# Binding a SnoaL-like protein, one mutant at a time

The target is a SnoaL-like domain-containing protein from Actinomycetes.

Target sequence: MSITTRELFEHYHACWEARDPDRIAELHTDDSVFHLHSGGQAPARGRAAIRETAAGMFELVPDLAFERISLRVGEDFWAVQFKMTGTSAAGAKVNVDLVDYVLVEDGAVKEKHSYVDGVAMQAALAPAEVAP

Starting minibinder: SRGMTLEEAKEEARREARRAAEENGVEDPEEAMRQVDLILNVQETPEEVERALDAIKKAIRHGPQMLFFLASIVVTAAQ

Folding the sequences together gives this model.
Amino acid sequence: MSITTRELFEHYHACWEARDPDRIAELHTDDSVFHLHSGGQAPARGRAAIRETAAGMFELVPDLAFERISLRVGEDFWAVQFKMTGTSAAGAKVNVDLVDYVLVEDGAVKEKHSYVDGVAMQAALAPAEVAP
Amino acid sequence: SRGMTLEEAKEEARREARRAAEENGVEDPEEAMRQVDLILNVQETPEEVERALDAIKKAIRHGPQMLFFLASIVVTAAQ
């Protein structure tokens, strides 16, 4: 397979912009993982689970969108900062910073690791602390 | 919303969410219910609780990461 990592990045995110779970899954390797790192839950493994995860995100946030803040592309990885926006099915306004760390193998996404700003979530759930 | 207090609405939503988790074969139902509680705890009206429950049921159907995803965005938005 011969597409560059930057070309893959562009195609992959066009599929997210189109909110197309089938096309997203097709750009992953067949043994790929998509891990939303929050709360220690298990990743989605394999294309079928990855498709379902993306479909769930679009069902929960039908106008889900990503504003690129920064991008670093290597030979076989990228790291991208996004602001994720939309209105959730629960009525909450989505406005969350995240970082994706993605490993590429043979022109496809082998591992996608998403790190959402959990500090804001943890602060909202933790008991109040005395400020220093 | 149908004359329920906020607390009654949350209790009913918790029962329905647990039933949905069981019906969908959720691997760790107690962890799922912790995420459900996070989502419900920030709702301020019975109508908000009803909408949140609908989203919770959708998340449960899509797999184990989606409840955590929903909880993350809902709790962050309640800031």

All structures and binding effects here are computed, not measured, and may be mistaken.

## Helix 4 and the loop before it

Problem: Is the mutant with Q to F at binder position 65 a stronger binder than the starting design, our initial reference?

Solution: No, it is predicted to be far weaker. In helix 4, Q65 hydrogen-bonds to the backbone of target F34 and L36. Phenylalanine cannot do this, a plausible cause, though the mutant cannot be placed reliably on the target.

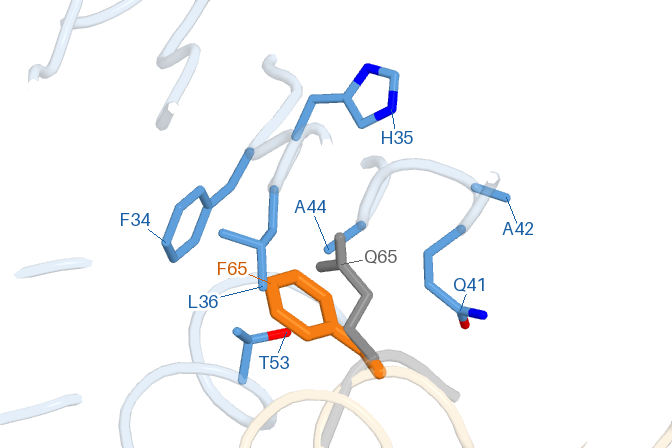
Q to F at position 65 near target F34, L36 and Q41, with the old side chain gray, the new one orange and target residues blue. Dashes in these pictures mark polar contacts in a single prediction; the discussion ignores those that don't recur across predictions.

Problem: Is combining R to F at position 51, H to F at 62 and Q to Y at 65 an improvement or a regression?

Solution: A large regression in predicted binding. The substitutions remove the hydrogen bonds from binder loop residue H62 to target E52 and E59, replace Q65 and alter a contact with target A90. No trustworthy complex emerges, and the blame cannot be divided.

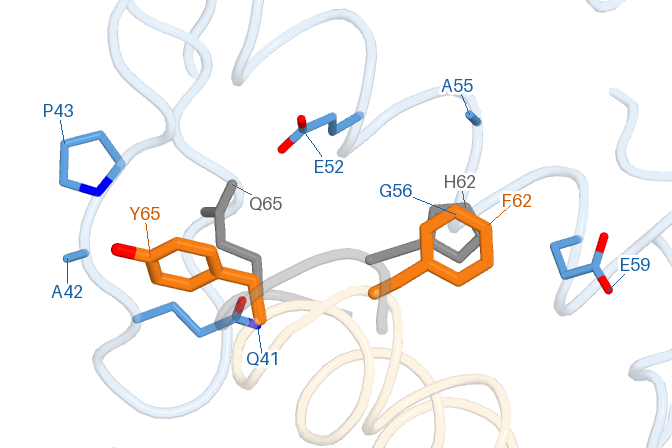
Q to Y at position 65 and H to F at 62, with target Q41, E52 and E59.

Problem: Compare the reference with a mutant carrying H to N at position 62 and I to R at 73. Which binds more tightly?

Solution: The reference, by a wide predicted margin. The mutant's placement is uncertain, but asparagine may be too short to bridge target E52 and E59, and arginine brings charge to a nonpolar contact with target V94.

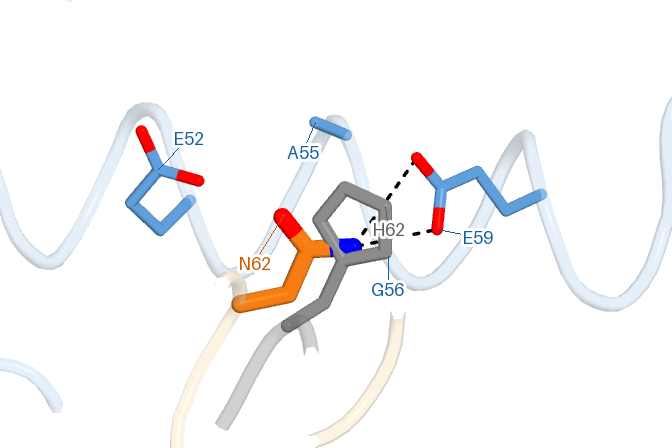
H to N at position 62, with target E52, A55, G56 and E59.

## Helices 2 and 3

Problem: Does binding get worse or better with Q to M at position 35 and R to Y at 51?

Solution: Better, the prediction says, so this becomes the reference. In helix 2, Q35 has no lasting contact, whereas M35 grazes target M121 and L125. In helix 3, Y51 only brushes target A89 and A90, where arginine rests against A90. Binder F68 also gains target M121. This mutant alone cannot show which substitution helps.

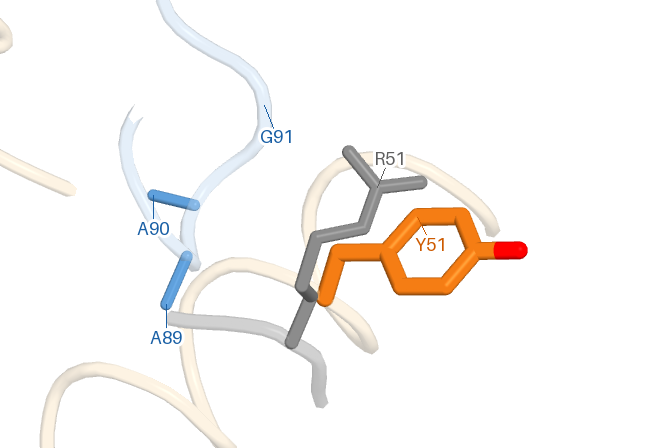
R to Y at position 51, with target A89, A90 and G91.

Problem: Is K to Y at position 58 likely to gain or lose affinity?

Solution: It is expected to lose a great deal. Binder K58 lies against target E59. Tyrosine also reaches target G56 and L60, but binder H62 loses its contact with G56 and its hydrogen bond to E59. The ring may crowd the histidine, and it removes a positive charge beside an acidic residue.

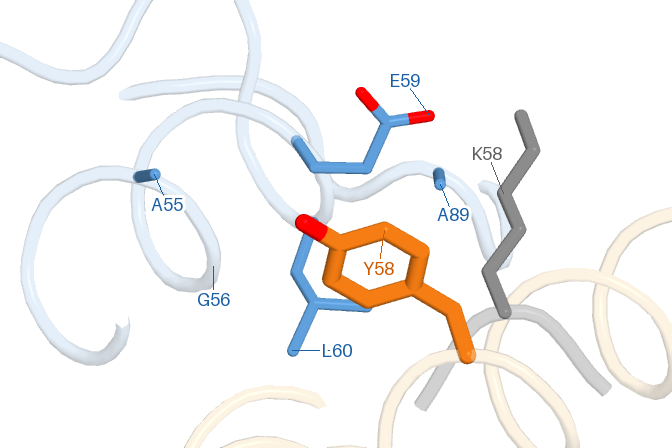
K to Y at position 58, with target G56, E59 and L60.

Problem: Does Y to R at position 51 give better affinity than the reference has?

Solution: Yes, better predicted affinity, and the reversal is kept. Arginine settles against target A90 and G91, perhaps following this loop more easily than a rigid ring. Only M35 now differs from the start, so methionine earns the credit for the earlier gain.

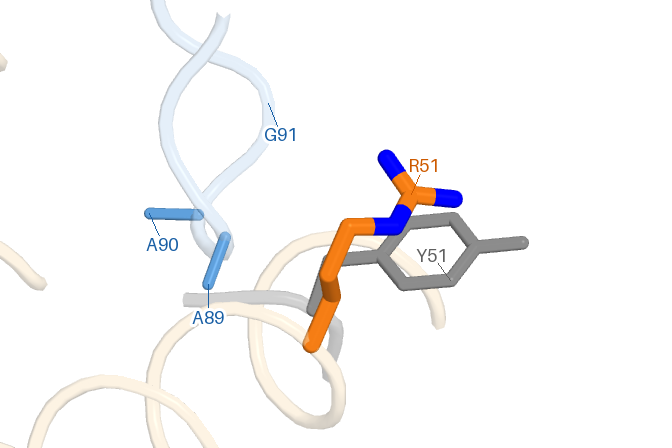
Y to R at position 51, with target A89, A90 and G91.

## From the end of helix 3 along helix 4

Problem: Is the mutant with M to W at position 66 and L to G at 70 a stronger binder?

Solution: No, its computed binding is much weaker. Binder M66 nestles against target G56, M57 and L60, and binder L70 also meets L60. Tryptophan may be too bulky, while glycine removes a side chain and can loosen a helix. There is no dependable complex to confirm either idea.

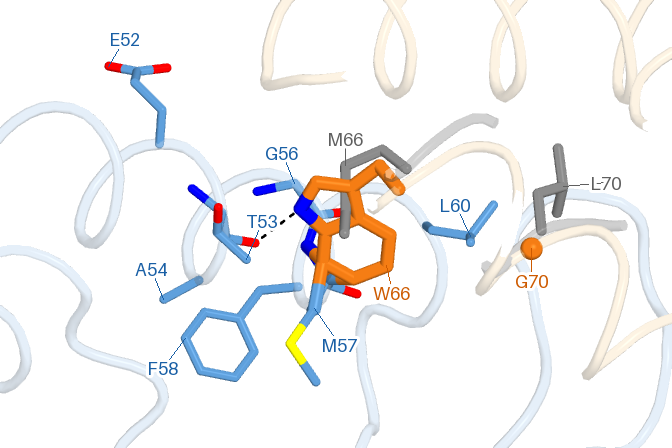
M to W at position 66 and L to G at 70, with target G56, M57 and L60.

Problem: For binding, is R to K at position 61 with H to S at 62 an improvement or a regression?

Solution: A predicted regression. Lysine keeps the charge of binder R61 but loses its salt bridge to target E59. Serine only skims target E52 and E59, to which histidine hydrogen-bonds. Both replacements may lack the necessary reach.

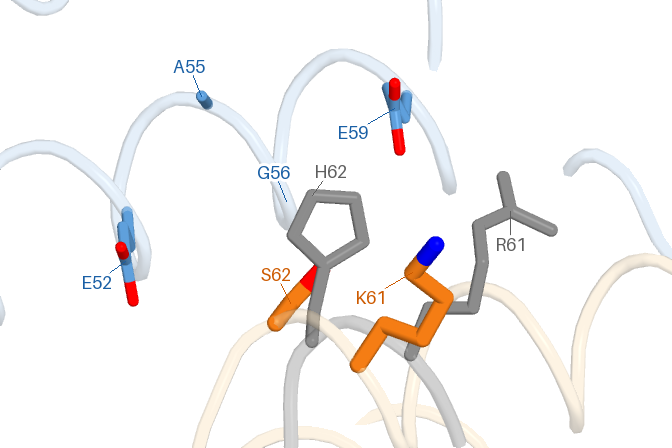
R to K at position 61 and H to S at 62, with target E52 and E59.

Problem: Compare S to F at position 72 with the reference. Which binds more tightly?

Solution: Neither; the predictions look equivalent, and serine stays. Binder S72 grazes target M121, while phenylalanine reaches target V96 and V116. Binder F68 loses target L125, which may offset the new contacts.

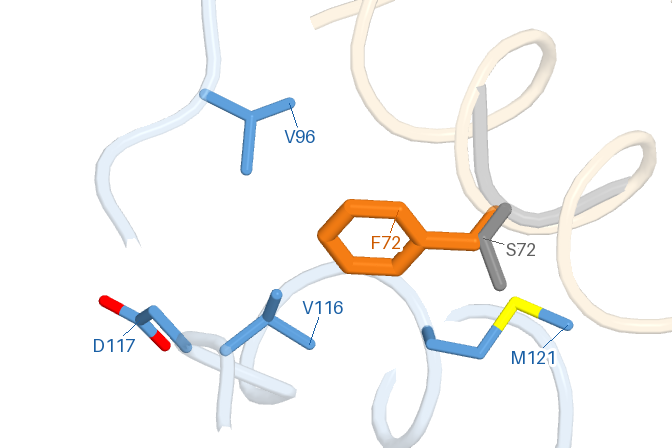
S to F at position 72, with target V96, V116 and M121.

Problem: Does binding get worse or better with M to Q at position 66 and Q to D at 79?

Solution: Much worse, as modelled. Binder Q66 hydrogen-bonds to the backbone of target T53 but gives up methionine's contacts with target M57 and L60. At the binder's tip, D79 retains little of glutamine's contact with target A120. Lost hydrophobic packing is a plausible cause, although neither substitution is tested alone.

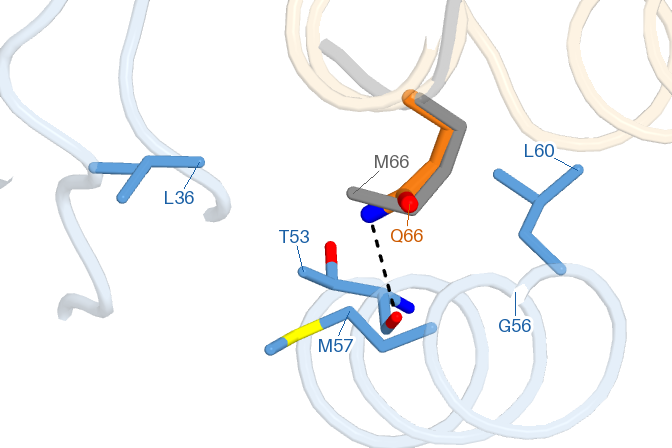
M to Q at position 66, with target T53, M57 and L60.

## Around target M121 and the A90 loop

Problem: Assess whether V to L at position 42, F to Y at 68 and S to D at 72 together gain or lose affinity.

Solution: They are predicted to gain affinity, and all three enter the reference. Binder D72 adds a hydrogen bond to target S38, whose hydroxyl suits a carboxylate, and sits closer against target M121. Binder Y68 keeps phenylalanine's partners, and position 42 makes no steady contact before or after. The new bond is an attractive explanation, but its effect is not isolated.

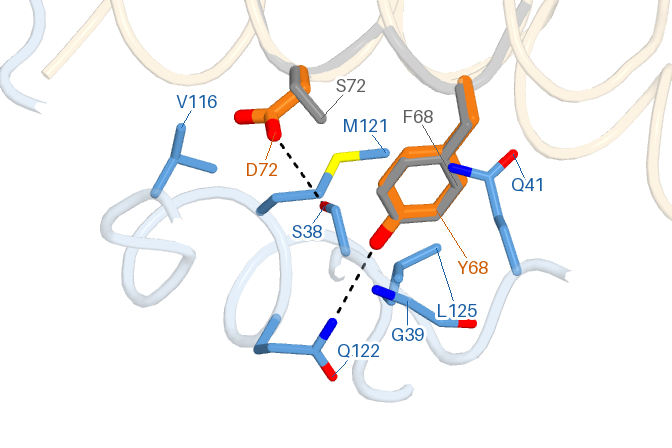
F to Y at position 68 and S to D at 72, with target S38, Q41, M121 and L125.

Problem: Does L to Y at position 38 give better affinity than the new reference has?

Solution: No, far poorer predicted affinity. In helix 2, L38 fits against target M121, A124 and L125. Tyrosine merely brushes the first two, and binder A55 loses target A89 and A90, suggesting that the larger ring shifts the binder.

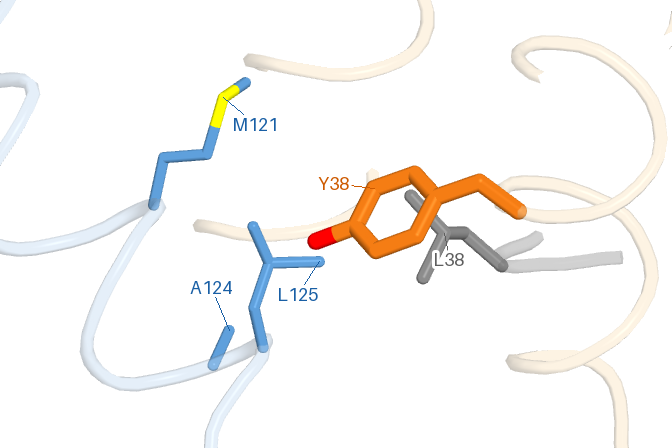
L to Y at position 38, with target M121, A124 and L125.

Problem: Is the mutant with L to K at position 38, R to K at 51 and Q to R at 79 a stronger binder?

Solution: No, it is modelled as far weaker. Binder K38 leaves leucine's hydrophobic patch, probably a poor home for a charge, and binder M35 and Y68 lose contacts there too. Binder K51 lacks arginine's hydrogen bond to the backbone of target A90, and R79 lets go of target A120. Any of these could contribute.

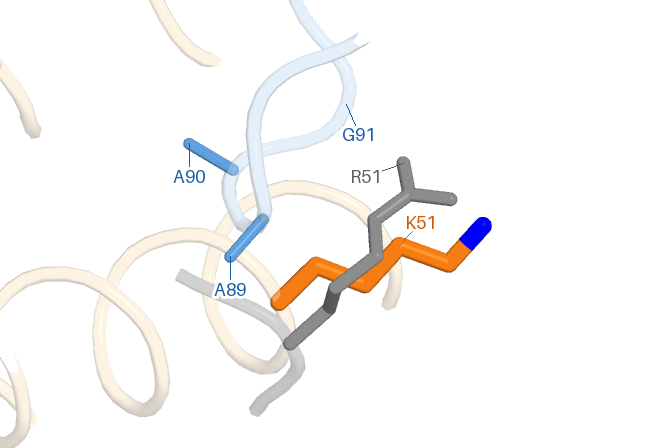
R to K at position 51, with target A89, A90 and G91.

## The far end of helix 4 and its neighbours

Problem: Is A to L at position 59 with I to R at 73 an improvement or a regression?

Solution: A large regression in computed binding. Binder A59 meets target L60, where leucine may not fit, and binder I73 touches nonpolar target A92 and V94. Neither mutant containing R73 yields a credible complex, which casts suspicion on arginine without isolating it.

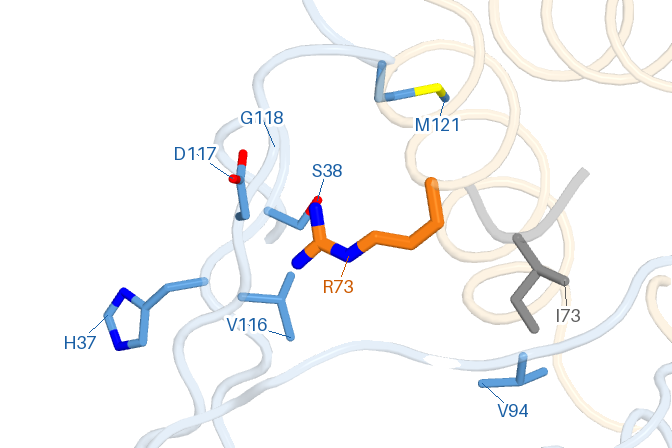
I to R at position 73, laid onto the earlier design's pose, with target V94, V116 and M121.

Problem: Compare V to F at position 75 with the reference. Which binds more tightly?

Solution: The reference is predicted to bind far more tightly. Both side chains contact target A120, M121 and A124, but with phenylalanine, binder M35 and Y68 lose M121 and binder L38 loses A124. Despite new contacts elsewhere, the ring seems to push its neighbours aside.

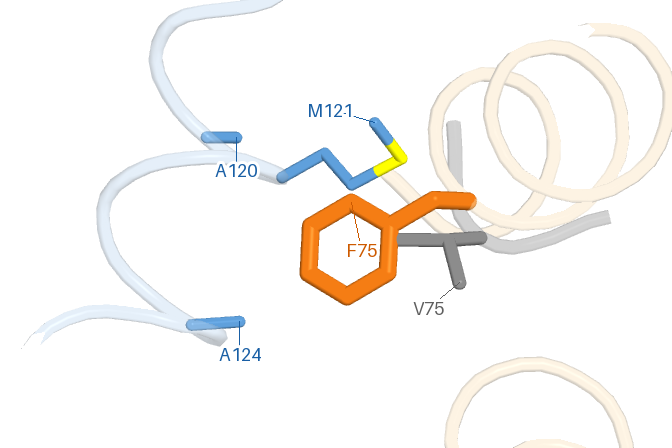
V to F at position 75, with target A120, M121 and A124.

Problem: Does binding get worse or better with L to N at position 70, D to T at 72 and V to M at 74?

Solution: Worse, by prediction. Binder N70 still meets target L60, but is more polar than leucine. Binder T72 lacks the hydrogen bond to target S38. Binder M74 keeps target A92 and adds A90, while binder R51 and A55 lose packing there, possibly through crowding. These effects cannot be separated.

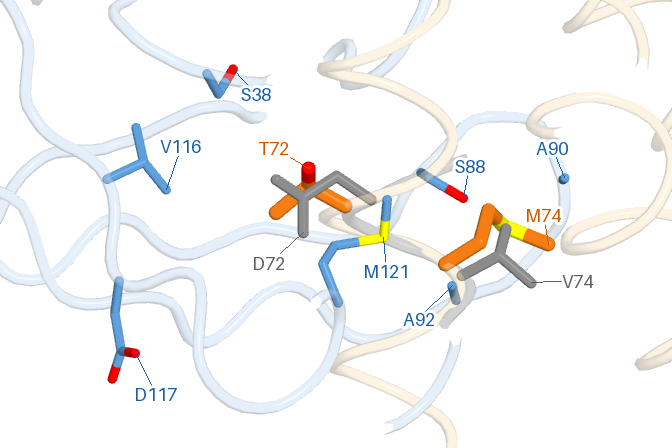
D to T at position 72 and V to M at 74, with target S38, A90, A92 and M121.

## The whole interface

The best design, predicted to bind far better than the start, carries Q to M at position 35, V to L at 42, F to Y at 68 and S to D at 72.

Final sequence: SRGMTLEEAKEEARREARRAAEENGVEDPEEAMRMVDLILNLQETPEEVERALDAIKKAIRHGPQMLYFLADIVVTAAQ

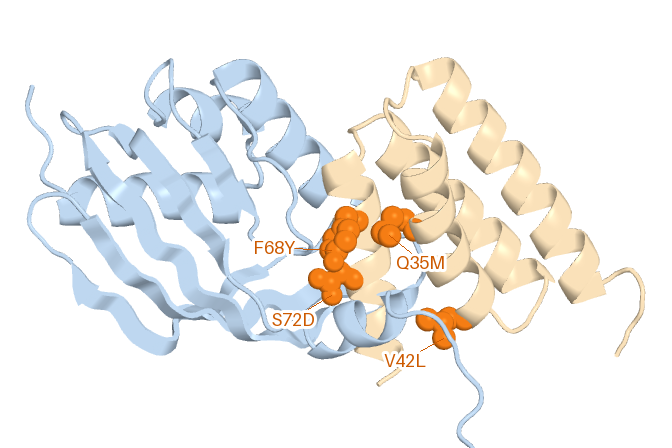
The final complex, with the target pale blue, the binder pale orange and side chains that differ from the start as orange spheres.

The predictions favor nonpolar side chains of moderate size: binder M35, L38 and V75 around target M121, binder M66 and L70 against target L60, and binder I73 beside target V94. An aromatic ring at binder position 68 spans target S38 and L125.

They also favor well-placed polar groups: binder K58, R61 and H62 at the acidic patch of target E52 and E59, binder Q65 by target L36, binder R51 at the backbone of target A90, and possibly binder D72 at target S38.

They disfavor aromatic rings at binder positions 38, 51, 58, 65 and 75. Combined substitutions further suggest avoiding shorter side chains at 61 and 62, and polar or charged groups at 38, 66, 70 and 73.